An aspartate on a loop of the target, an HNH domain-containing protein, is the landmark of this site. The binder, an antibody Fv, meets it with the third loop of its heavy chain. All structures and binding effects described here are computed, and none has been measured.

Target sequence: MKQTPLRPVSKKQSKELAVRTSLKRELLDECDHTCMTCNNLRLDFRGLSLSHVIALGSGGKTTRENCLIECYPCHDEYEKHAERRPEWQKVKFNIE

Starting antibody: VH: DVQLQESGPSLVKPSQTLSLTCSVTGDSIKLKFLSWIRKFPGNRLEYMGYVNFAGDAEYNPSLKSRISITRDTSKNQYYLDLNSVTTEDTATYYCANRSLNYWGQGTLVTVSA VL: DIVLTQSPATLSVTPGNSVSLSCRASQSISNNLHWYQQKSHESPRLLIKFATTLESGIPSRFSGSGSGTDFTLSINSVETEDFGMYFCQQSYTLLFTFGGGTKLEIK

In silico complex, binder last:
């Protein structure tokens, strides 16, 4: 049996984790467990993440207006190079 | 619990456009990524293409000049248009989600003079 | 294009016996291979996803194995409702391809 980590998180951190979990579940169902950027099917827990188009550290929010489901290669590439995102994402998320 | 159902004509004449509709019903989560597949006489399956949640489509290269897959999100409907059909386009046409674990019942379309 | 070659084309089996169906890909597709059953007048039914994962509601007598280019669907103790067509499908590329199918029929 896995050990549960000892981690007293703040009320703010706990609320943020709950919001991320709920939003990820909703978006995964909507995209049929597909990377929204490259359209490839991926195994959920190994290949898909909830990506913030504008990072939390840069003032982005965990909302449908700022998040999408991406595979790890797309997440890594477009976290570094948001200007290379597909045009529909630039329009939807007001990039540039 | 998503339900898919194809509708459209069962008989189309050569050189005409085959137009089919896939109606999506079910629970509160709306499918936004849909595929079209056909099965020829002789049991060969062909993936025709998809339309994604942004409305962008990808098509089988063998059909690229003749096929259009579109959607109307206000009606939860997806459309297949196949231009300039020949008797070789006679098949059972299915819509399905991207993962291909939800399929419509299929509709047989015969192309005949 | 990724070509999937299924063999044999037809497989005759007495109910109660076990069988294996082959699907070979023209290039490595990792575990991006899925198996379907289609009976007469029905839509295809997903059996196995990602080479080895049994879909919910599918009997445990079905199993999948393989990775890369060589994949196998196994049916332990075939039952009469198992006769029909079996297809493999790859999801490695954006536009999926299907194998030519194996017909499983009563011997």
């Amino acid at each position: 049996m896995k050990q549960t980590p000892l981690r007293p998180v703040s009320k703010k951190q706990s609320k943020e984790l709950a919001v991320r979990t709920s939003l990820k579940r909703e978006l995964l169902d909507e995209c049929d467990h597909t990377c929204m950027t490259c359209n490839n099917l991926r195994l959920d827990f190994r290949g898909l993440s909830l990506s913030h188009v504008i990072a939390l550290g840069s003032g982005g929010k965990t909302t449908r207006e700022n998040c999408l489901i991406e595979c790890y290669p797309c997440h890594d590439e477009y976290e570094k190079h948001a200007e290379r995102r597909p045009e529909w994402q630039k329009v939807k998320f007001n990039i540039e | 619990d998503v339900q898919l159902q194809e509708s459209g004509p069962s008989l189309v004449k050569p050189s005409q456009t085959l137009s089919l509709t896939c109606s999506v019903t079910g629970d509160s989560i709306k499918l936004k990524f849909l595929s079209w597949i056909r099965k020829f006489p002789g049991n060969r399956l062909e993936y025709m293409g998809y339309v994604n949640f942004a409305g962008d489509a990808e098509y089988n290269p063998s059909l690229k000049s003749r096929i259009s897959i579109t959607r109307d999100t206000s009606k939860n409907q997806y459309y297949l248009d196949l231009n300039s059909v020949t008797t070789e386009d006679t098949a059972t046409y299915y819509c399905a989600n991207r993962s291909l674990n939800y399929w419509g019942q299929g509709t047989l379309v015969t192309v005949s003079a | 294009d990724i070509v999937l070659t299924q063999s044999p084309a037809t497989l005759s089996v007495t109910p109660g016996n076990s069988v294996s169906l082959s699907c070979r890909a023209s290039q490595s597709i990792s575990n991006n291979l899925h198996w379907y059953q289609q009976k007469s007048h029905e839509s295809p039914r997903l059996l196995i996803k990602f080479a080895t994962t049994l879909e919910s509601g599918i009997p445990s007598r079905f199993s999948g194995s393989g990775s890369g280019t060589d994949f196998t669907l196994s049916i332990n103790s075939v039952e009469t409702e198992d006769f029909g067509m079996y297809f493999c499908q790859q999801s490695y590329t954006l536009l999926f391809t299907f194998g030519g199918g194996t017909k499983l029929e009563i011997k």

Numbering runs sequentially along each chain. Residues labelled heavy or light belong to the antibody, and all others to the target. At the start, heavy Asn97, Arg98 and Ser99 hydrogen-bond to that aspartate, Asp32. CDR-H2 reaches Asn39 and the nonpolar group of Cys31, Met36 and Trp88, while the light chain lies along Asn39, Asn40, Leu41 and Leu43. Each variant is built on the best design so far, the baseline, and compared with it.

What happens with heavy Y50F, light S91G and light L94I?

Prediction: Computed binding goes down sharply, so the starting design stays the baseline. Without its hydroxyl, heavy Phe50 in CDR-H2 still rests against Asn39 but cannot hydrogen-bond to it. In CDR-L3, light Gly91 grazes Leu41 as serine does, and light Ile94 keeps the contacts with Asn39 and Asn40. The missing bond is a plausible cause, though it is not tested alone.

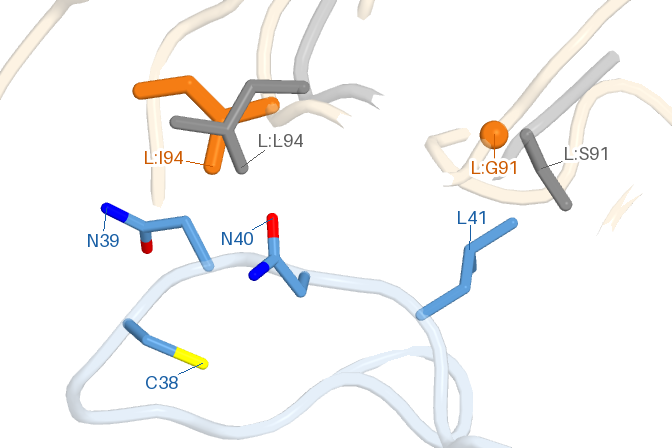
Light L94I and S91G beside target Cys38, Asn39, Asn40 and Leu41, with old side chains gray, new ones orange and target residues blue. In every panel, a dashed line is a polar contact in that particular model; some don't hold up in repeat predictions, and the text doesn't count them.

How does the antibody fare with heavy F33W, Y50F and S99A?

Prediction: A large predicted loss, with no reliable placement on the target. In the baseline, heavy Phe33 of CDR-H1 lies against Thr34 and Asn39, where tryptophan may be too bulky. The other substitutions remove the hydroxyls that bond to Asn39 and Asp32.

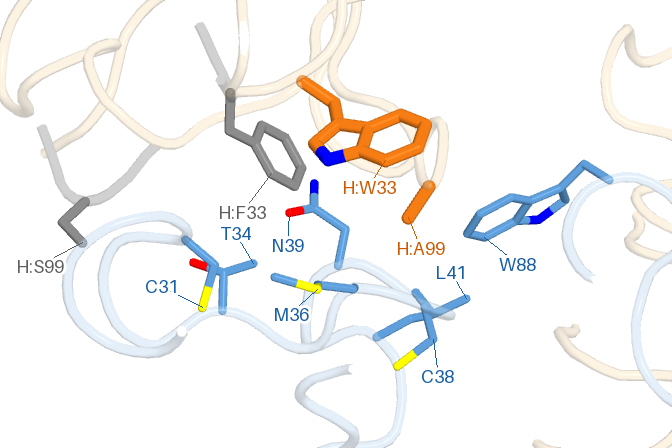
Heavy F33W and S99A, with target residues including Cys31, Thr34, Asn39 and Leu41.

What does isoleucine do in the pairing of heavy Y50I and light L94I?

Prediction: Computed binding goes far down, and the arrangement of the complex is uncertain. Heavy Ile50 has neither tyrosine's reach nor its hydroxyl for Asn39. Light Ile94 branches closer to the backbone than the leucine lying against Asn39 and Asn40. Either change could contribute.

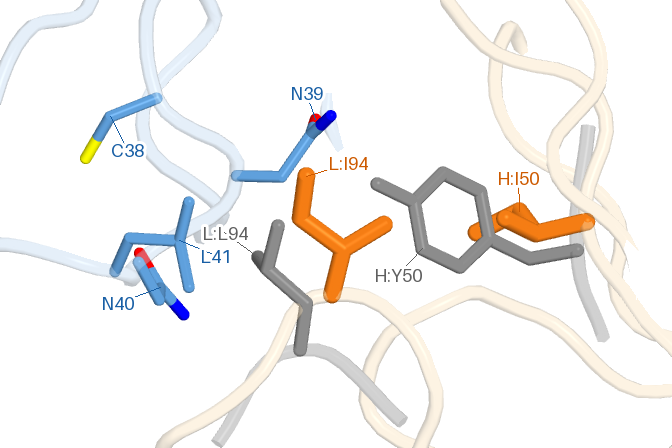
Light L94I and heavy Y50I near target Cys38 through Leu41.

What follows from heavy A54L with light F50W?

Prediction: The predicted loss is large. Baseline heavy Ala54 in CDR-H2 touches Trp88, and light Phe50 in CDR-L2 touches Leu43. Both replacements are hydrophobic but bigger, so crowding is possible, although there is no dependable structure in which to check it.

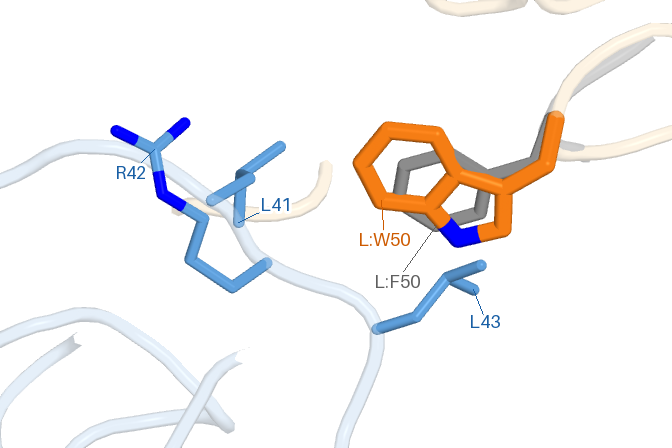
Light F50W overlaid on the baseline pose, beside target Leu41, Arg42 and Leu43.

How do heavy F33S, A54I and R98H affect binding?

Prediction: Computed binding drops steeply, and the new contacts cannot be assigned. Serine removes the ring that covers Thr34 and Asn39, while isoleucine adds bulk beside Trp88. Heavy Arg98 lies along Asp32 and bonds to the backbone of Asn39, a distance histidine probably cannot span.

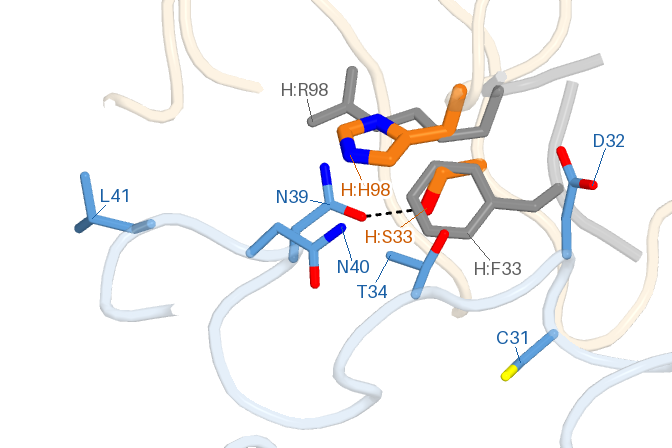
Heavy R98H and F33S among target residues including Asp32, Thr34 and Asn39.

What comes of combining heavy F33M and S99T?

Prediction: A major predicted loss, without a settled binding position. Flexible methionine replaces the flat ring against Thr34 and Asn39. Threonine retains a hydroxyl like the one heavy Ser99 offers Asp32, but its extra methyl might disturb the bonding geometry.

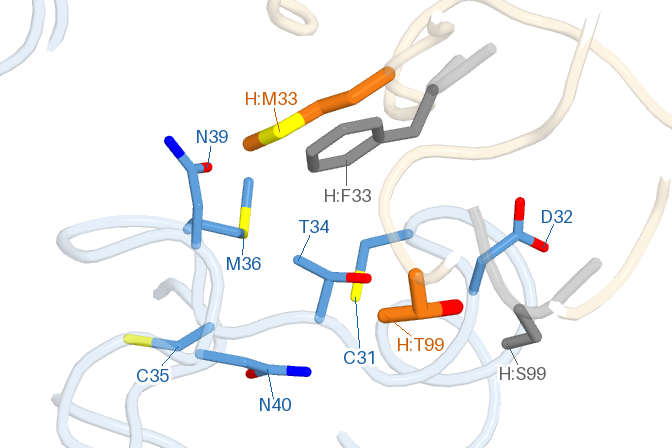
Heavy F33M and S99T, with target Cys31, Asp32, Thr34, Asn39 and their neighbours.

What is the effect of heavy S99R plus light F50M?

Prediction: Computed binding goes down by a wide margin. Arginine could in principle pair with Asp32, but it may not fit where the small serine bonds. Methionine also takes away the aromatic face against Leu43. The modelled complex is too uncertain to separate these effects.

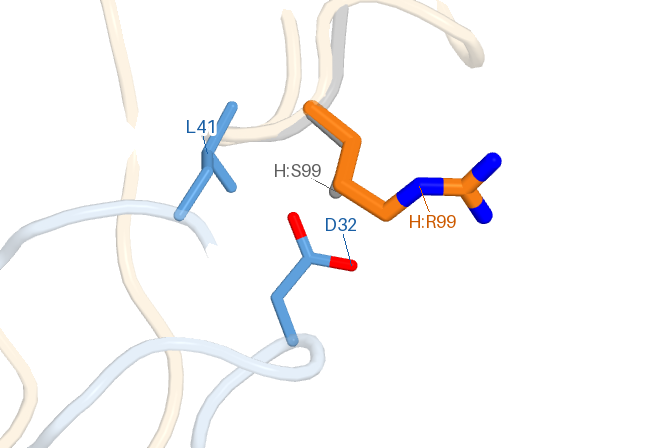
Heavy S99R placed on the baseline pose, near target Asp32 and Leu41.

What happens with heavy F53Y, light N32W and light L94N?

Prediction: Computed binding goes up, and all three substitutions enter the baseline. Heavy Tyr53 in CDR-H2 keeps the ring contacts with Met36 and Trp88, trades Cys31 for Glu30, and hydrogen-bonds to that glutamate. In CDR-L1, light Trp32 reaches Arg42, whereas asparagine has no lasting contact; a broad aromatic ring generally suits an arginine neighbour.

Light Asn94 stays against Asn39, gives up leucine's contact with Asn40, and uses its amide to bond to the backbone of Cys38. Elsewhere, heavy Asn52 loses its bond to Asn39. The additions appear to outweigh the losses, but no single substitution can take the credit.

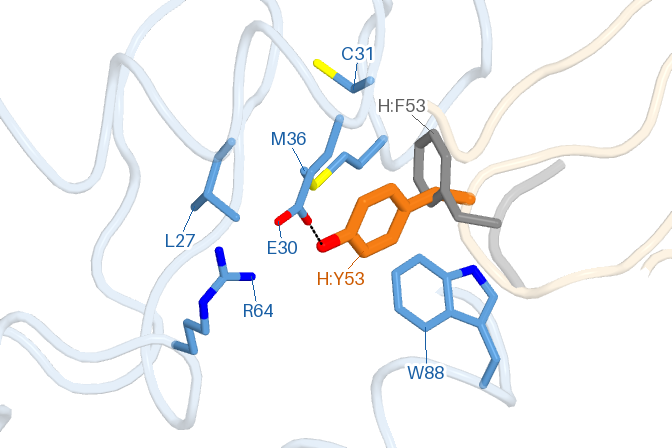
Heavy F53Y with target Leu27, Glu30, Cys31, Met36, Arg64 and Trp88.

How does this baseline respond to heavy Y50I, heavy N97G and light F96M?

Prediction: With a large predicted loss and no trustworthy pose. Glycine deletes the amide that bonds to Asp32 and may loosen CDR-H3. Aromatic rings disappear too: heavy Tyr50, which now simply rests on Asn39, and light Phe96 of CDR-L3, which meets Leu41.

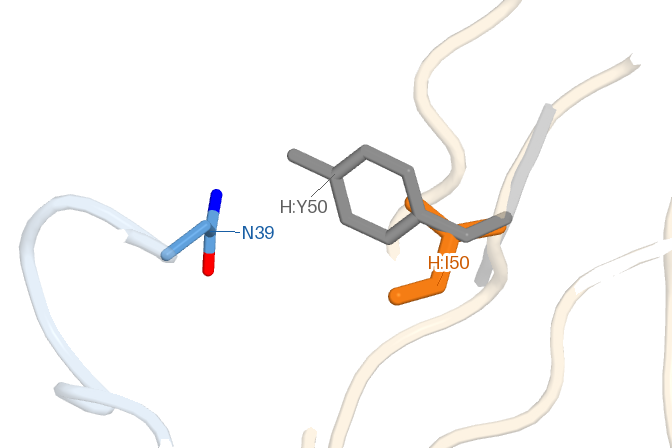
Heavy Y50I superimposed on the baseline pose, next to target Asn39.

What do heavy L31P, D56H and S99Y do together?

Prediction: Computed binding falls a long way, leaving the antibody's position unresolved. In the baseline, heavy Leu31 of CDR-H1 only brushes Asp29, Glu30 and Asp32, and heavy Asp56 of CDR-H2 has no consistent partner. Heavy Ser99 bonds to Asp32 and touches Leu41, so a bulky tyrosine there is a natural suspect, though proline could also distort CDR-H1.

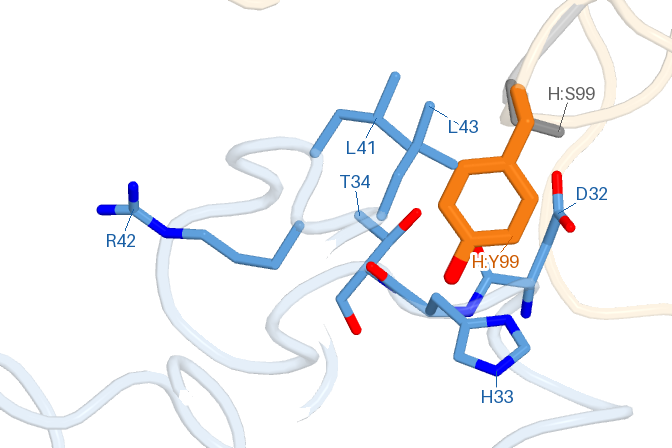
Heavy S99Y on the baseline pose, with target residues including Asp32, Thr34 and Leu41.

Where do heavy F33V and N52M lead?

Prediction: To a large predicted loss, with the antibody sitting differently. Baseline heavy Phe33 contacts Cys31, Thr34 and Asn39, whereas the smaller valine holds no stable contact. Heavy position 52 exchanges a faint touch on Asn39 for one on Met36, which seems little compensation.

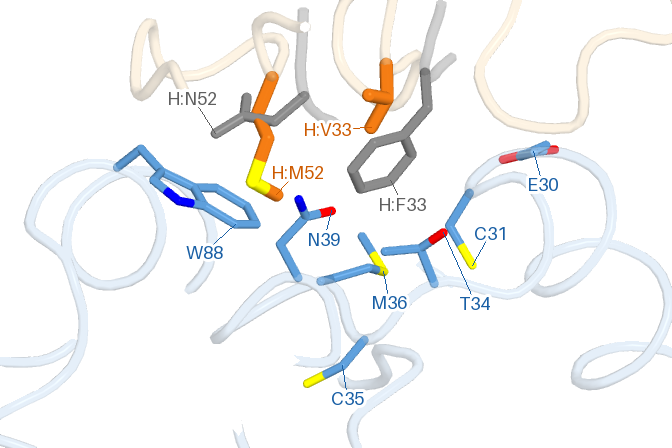
Heavy F33V and N52M amid target residues including Cys31, Thr34, Met36 and Asn39.

What changes with heavy L31I and Y53E?

Prediction: Computed binding goes down markedly, and no clear pose emerges. Isoleucine alters a residue that only skims the target. Glutamate removes the ring against Met36 and Trp88 and puts a negative charge where tyrosine bonds to Glu30, so lost packing and repulsion are both plausible.

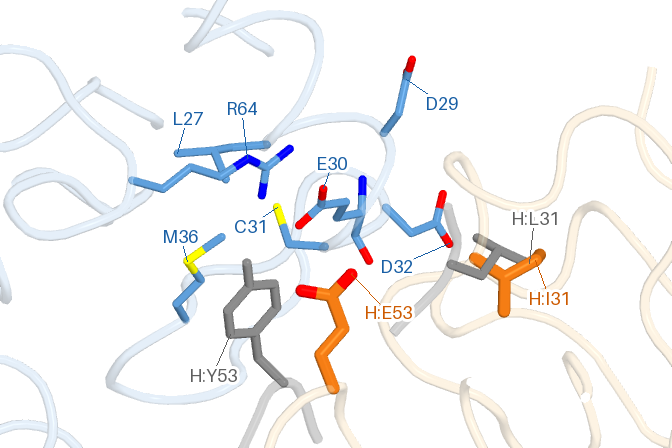
Heavy Y53E and L31I laid over the baseline pose, with target residues including Asp29, Glu30, Asp32 and Met36.

How does arginine fare in heavy Y53R and light F50R?

Prediction: There is a steep predicted loss, and the antibody adopts another orientation. Neither arginine keeps hold of the target, whereas heavy Tyr53 covers Glu30, Met36 and Trp88 and light Phe50 covers Leu43. These largely nonpolar surfaces probably suit rings better than charged groups.

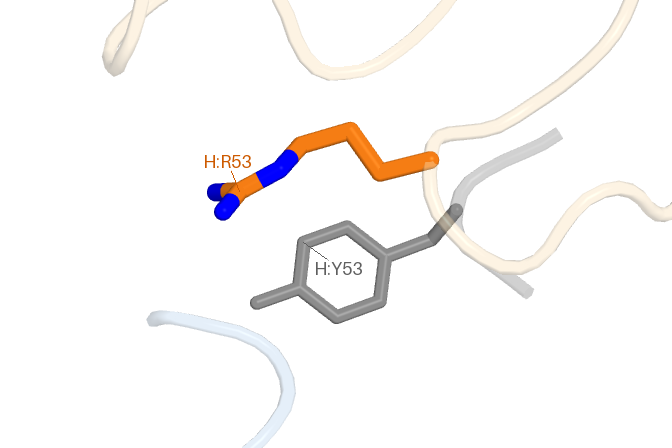
Heavy Y53R with the baseline antibody laid onto the variant's pose, and no target residue near enough to draw.

What results from heavy F33Y, Y53I and N97M?

Prediction: Computed binding is much lower, and the new contacts are uncertain. Methionine cannot reproduce the hydrogen bond from heavy Asn97 to Asp32. Isoleucine lacks the hydroxyl for Glu30 and the ring for Met36 and Trp88, while heavy Tyr33 must fit an added hydroxyl near Cys31, Thr34 and Asn39.

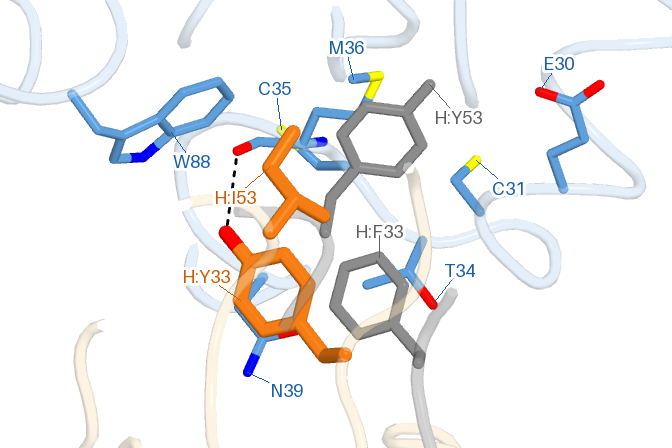
Heavy Y53I and F33Y with target residues including Glu30, Thr34, Met36 and Trp88.

What is the effect of heavy L31V plus F33P?

Prediction: A predicted gain, and both substitutions join the baseline. Heavy Val31 settles against Asp32, which leucine only brushes. Heavy Pro33 keeps the contact with Cys31 and exchanges Thr34 and Asn39 for Asp32.

Hydrogen bonds also form elsewhere, from heavy Asn52 to Asn39, heavy Ser99 to the backbone of Asp32, and light Asn94 to Asn40. Glu30 loses its packing with heavy Lys32 and its bond with heavy Tyr53. Proline's rigidity may help shape CDR-H1 around Asp32. Small size alone is a doubtful explanation, since serine and valine at heavy position 33 appear in variants with large predicted losses. Neither new substitution is tested separately.

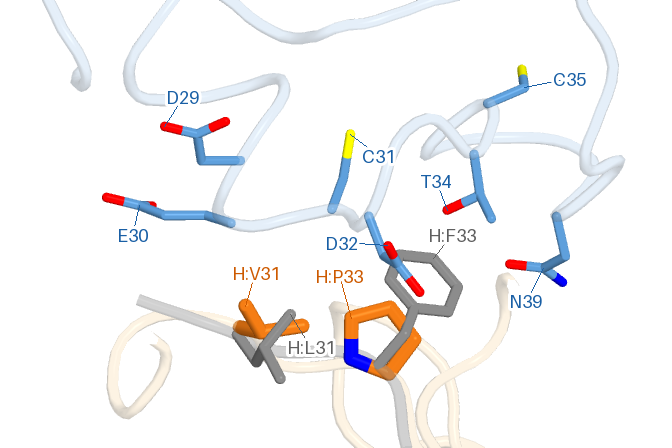
Heavy F33P and L31V beside target residues including Cys31, Asp32, Thr34 and Asn39.

What happens with heavy K30R and R98K?

Prediction: Computed binding is essentially unchanged, and the baseline stands. Heavy Lys30 in CDR-H1 grazes Glu30, while its replacement comes near the like-charged Arg64. Heavy Lys98 keeps the backbone bond to Asp32 and the contact with Thr34, but drops the packing on Asp32 and the bond to Asn39's backbone. Heavy Ser99 gains contact with Leu41 and Leu43 while losing its bond to Asp32's backbone. These shifts may roughly cancel.

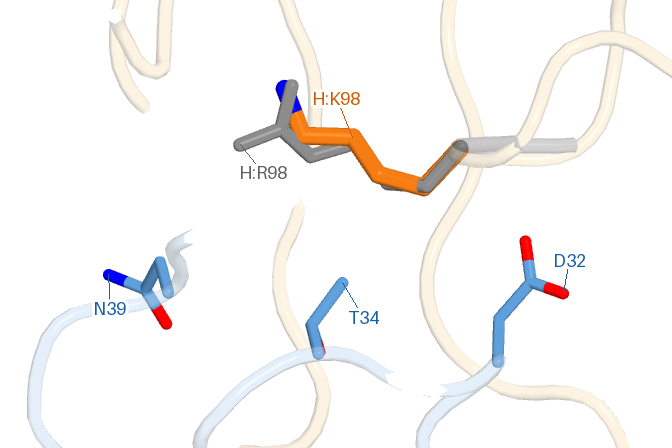
Heavy R98K with target Asp32, Thr34 and Asn39.

The best design overall carries heavy L31V, F33P and F53Y with light N32W and L94N. It shows a large predicted gain over the start, and its interface is modelled with confidence.

Final antibody: VH: DVQLQESGPSLVKPSQTLSLTCSVTGDSIKVKPLSWIRKFPGNRLEYMGYVNYAGDAEYNPSLKSRISITRDTSKNQYYLDLNSVTTEDTATYYCANRSLNYWGQGTLVTVSA VL: DIVLTQSPATLSVTPGNSVSLSCRASQSISNWLHWYQQKSHESPRLLIKFATTLESGIPSRFSGSGSGTDFTLSINSVETEDFGMYFCQQSYTNLFTFGGGTKLEIK

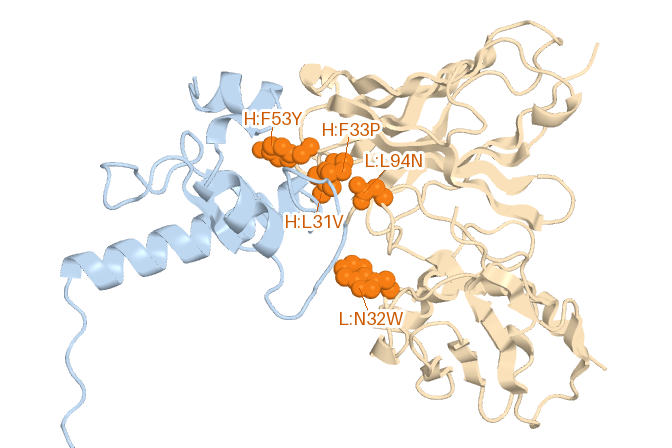
The whole final complex, with the target pale blue, the antibody pale orange and side chains that differ from the start as orange spheres.

The predictions favor a binder that surrounds Asp32 with hydrogen-bond donors and compact side chains. Heavy Asn97, heavy Ser99 and the CDR-H3 backbone supply the bonds, while heavy Val31 and Pro33 pack alongside and the backbone of heavy Lys32 pairs with that of Glu30. Heavy position 98 suits a long, basic residue: arginine, or lysine in the one combination tried. Along Cys38, Asn39 and Asn40, the favored partners are the amides of heavy Asn52 and light Asn94, backed by heavy Tyr50.

Around this polar centre, the predictions favor aromatic rings: heavy Tyr53 against Met36 and Trp88, with small heavy Ala54 beside it, and light Trp32, Phe50 and Phe96 over the stretch from Leu41 to Leu43. They argue against charges at heavy 53 or light 50, extra bulk at heavy 54 or 99, and replacing heavy Tyr50 or Asn97. Each of these cautions rests on variants with several substitutions, so the part played by any one position remains an inference.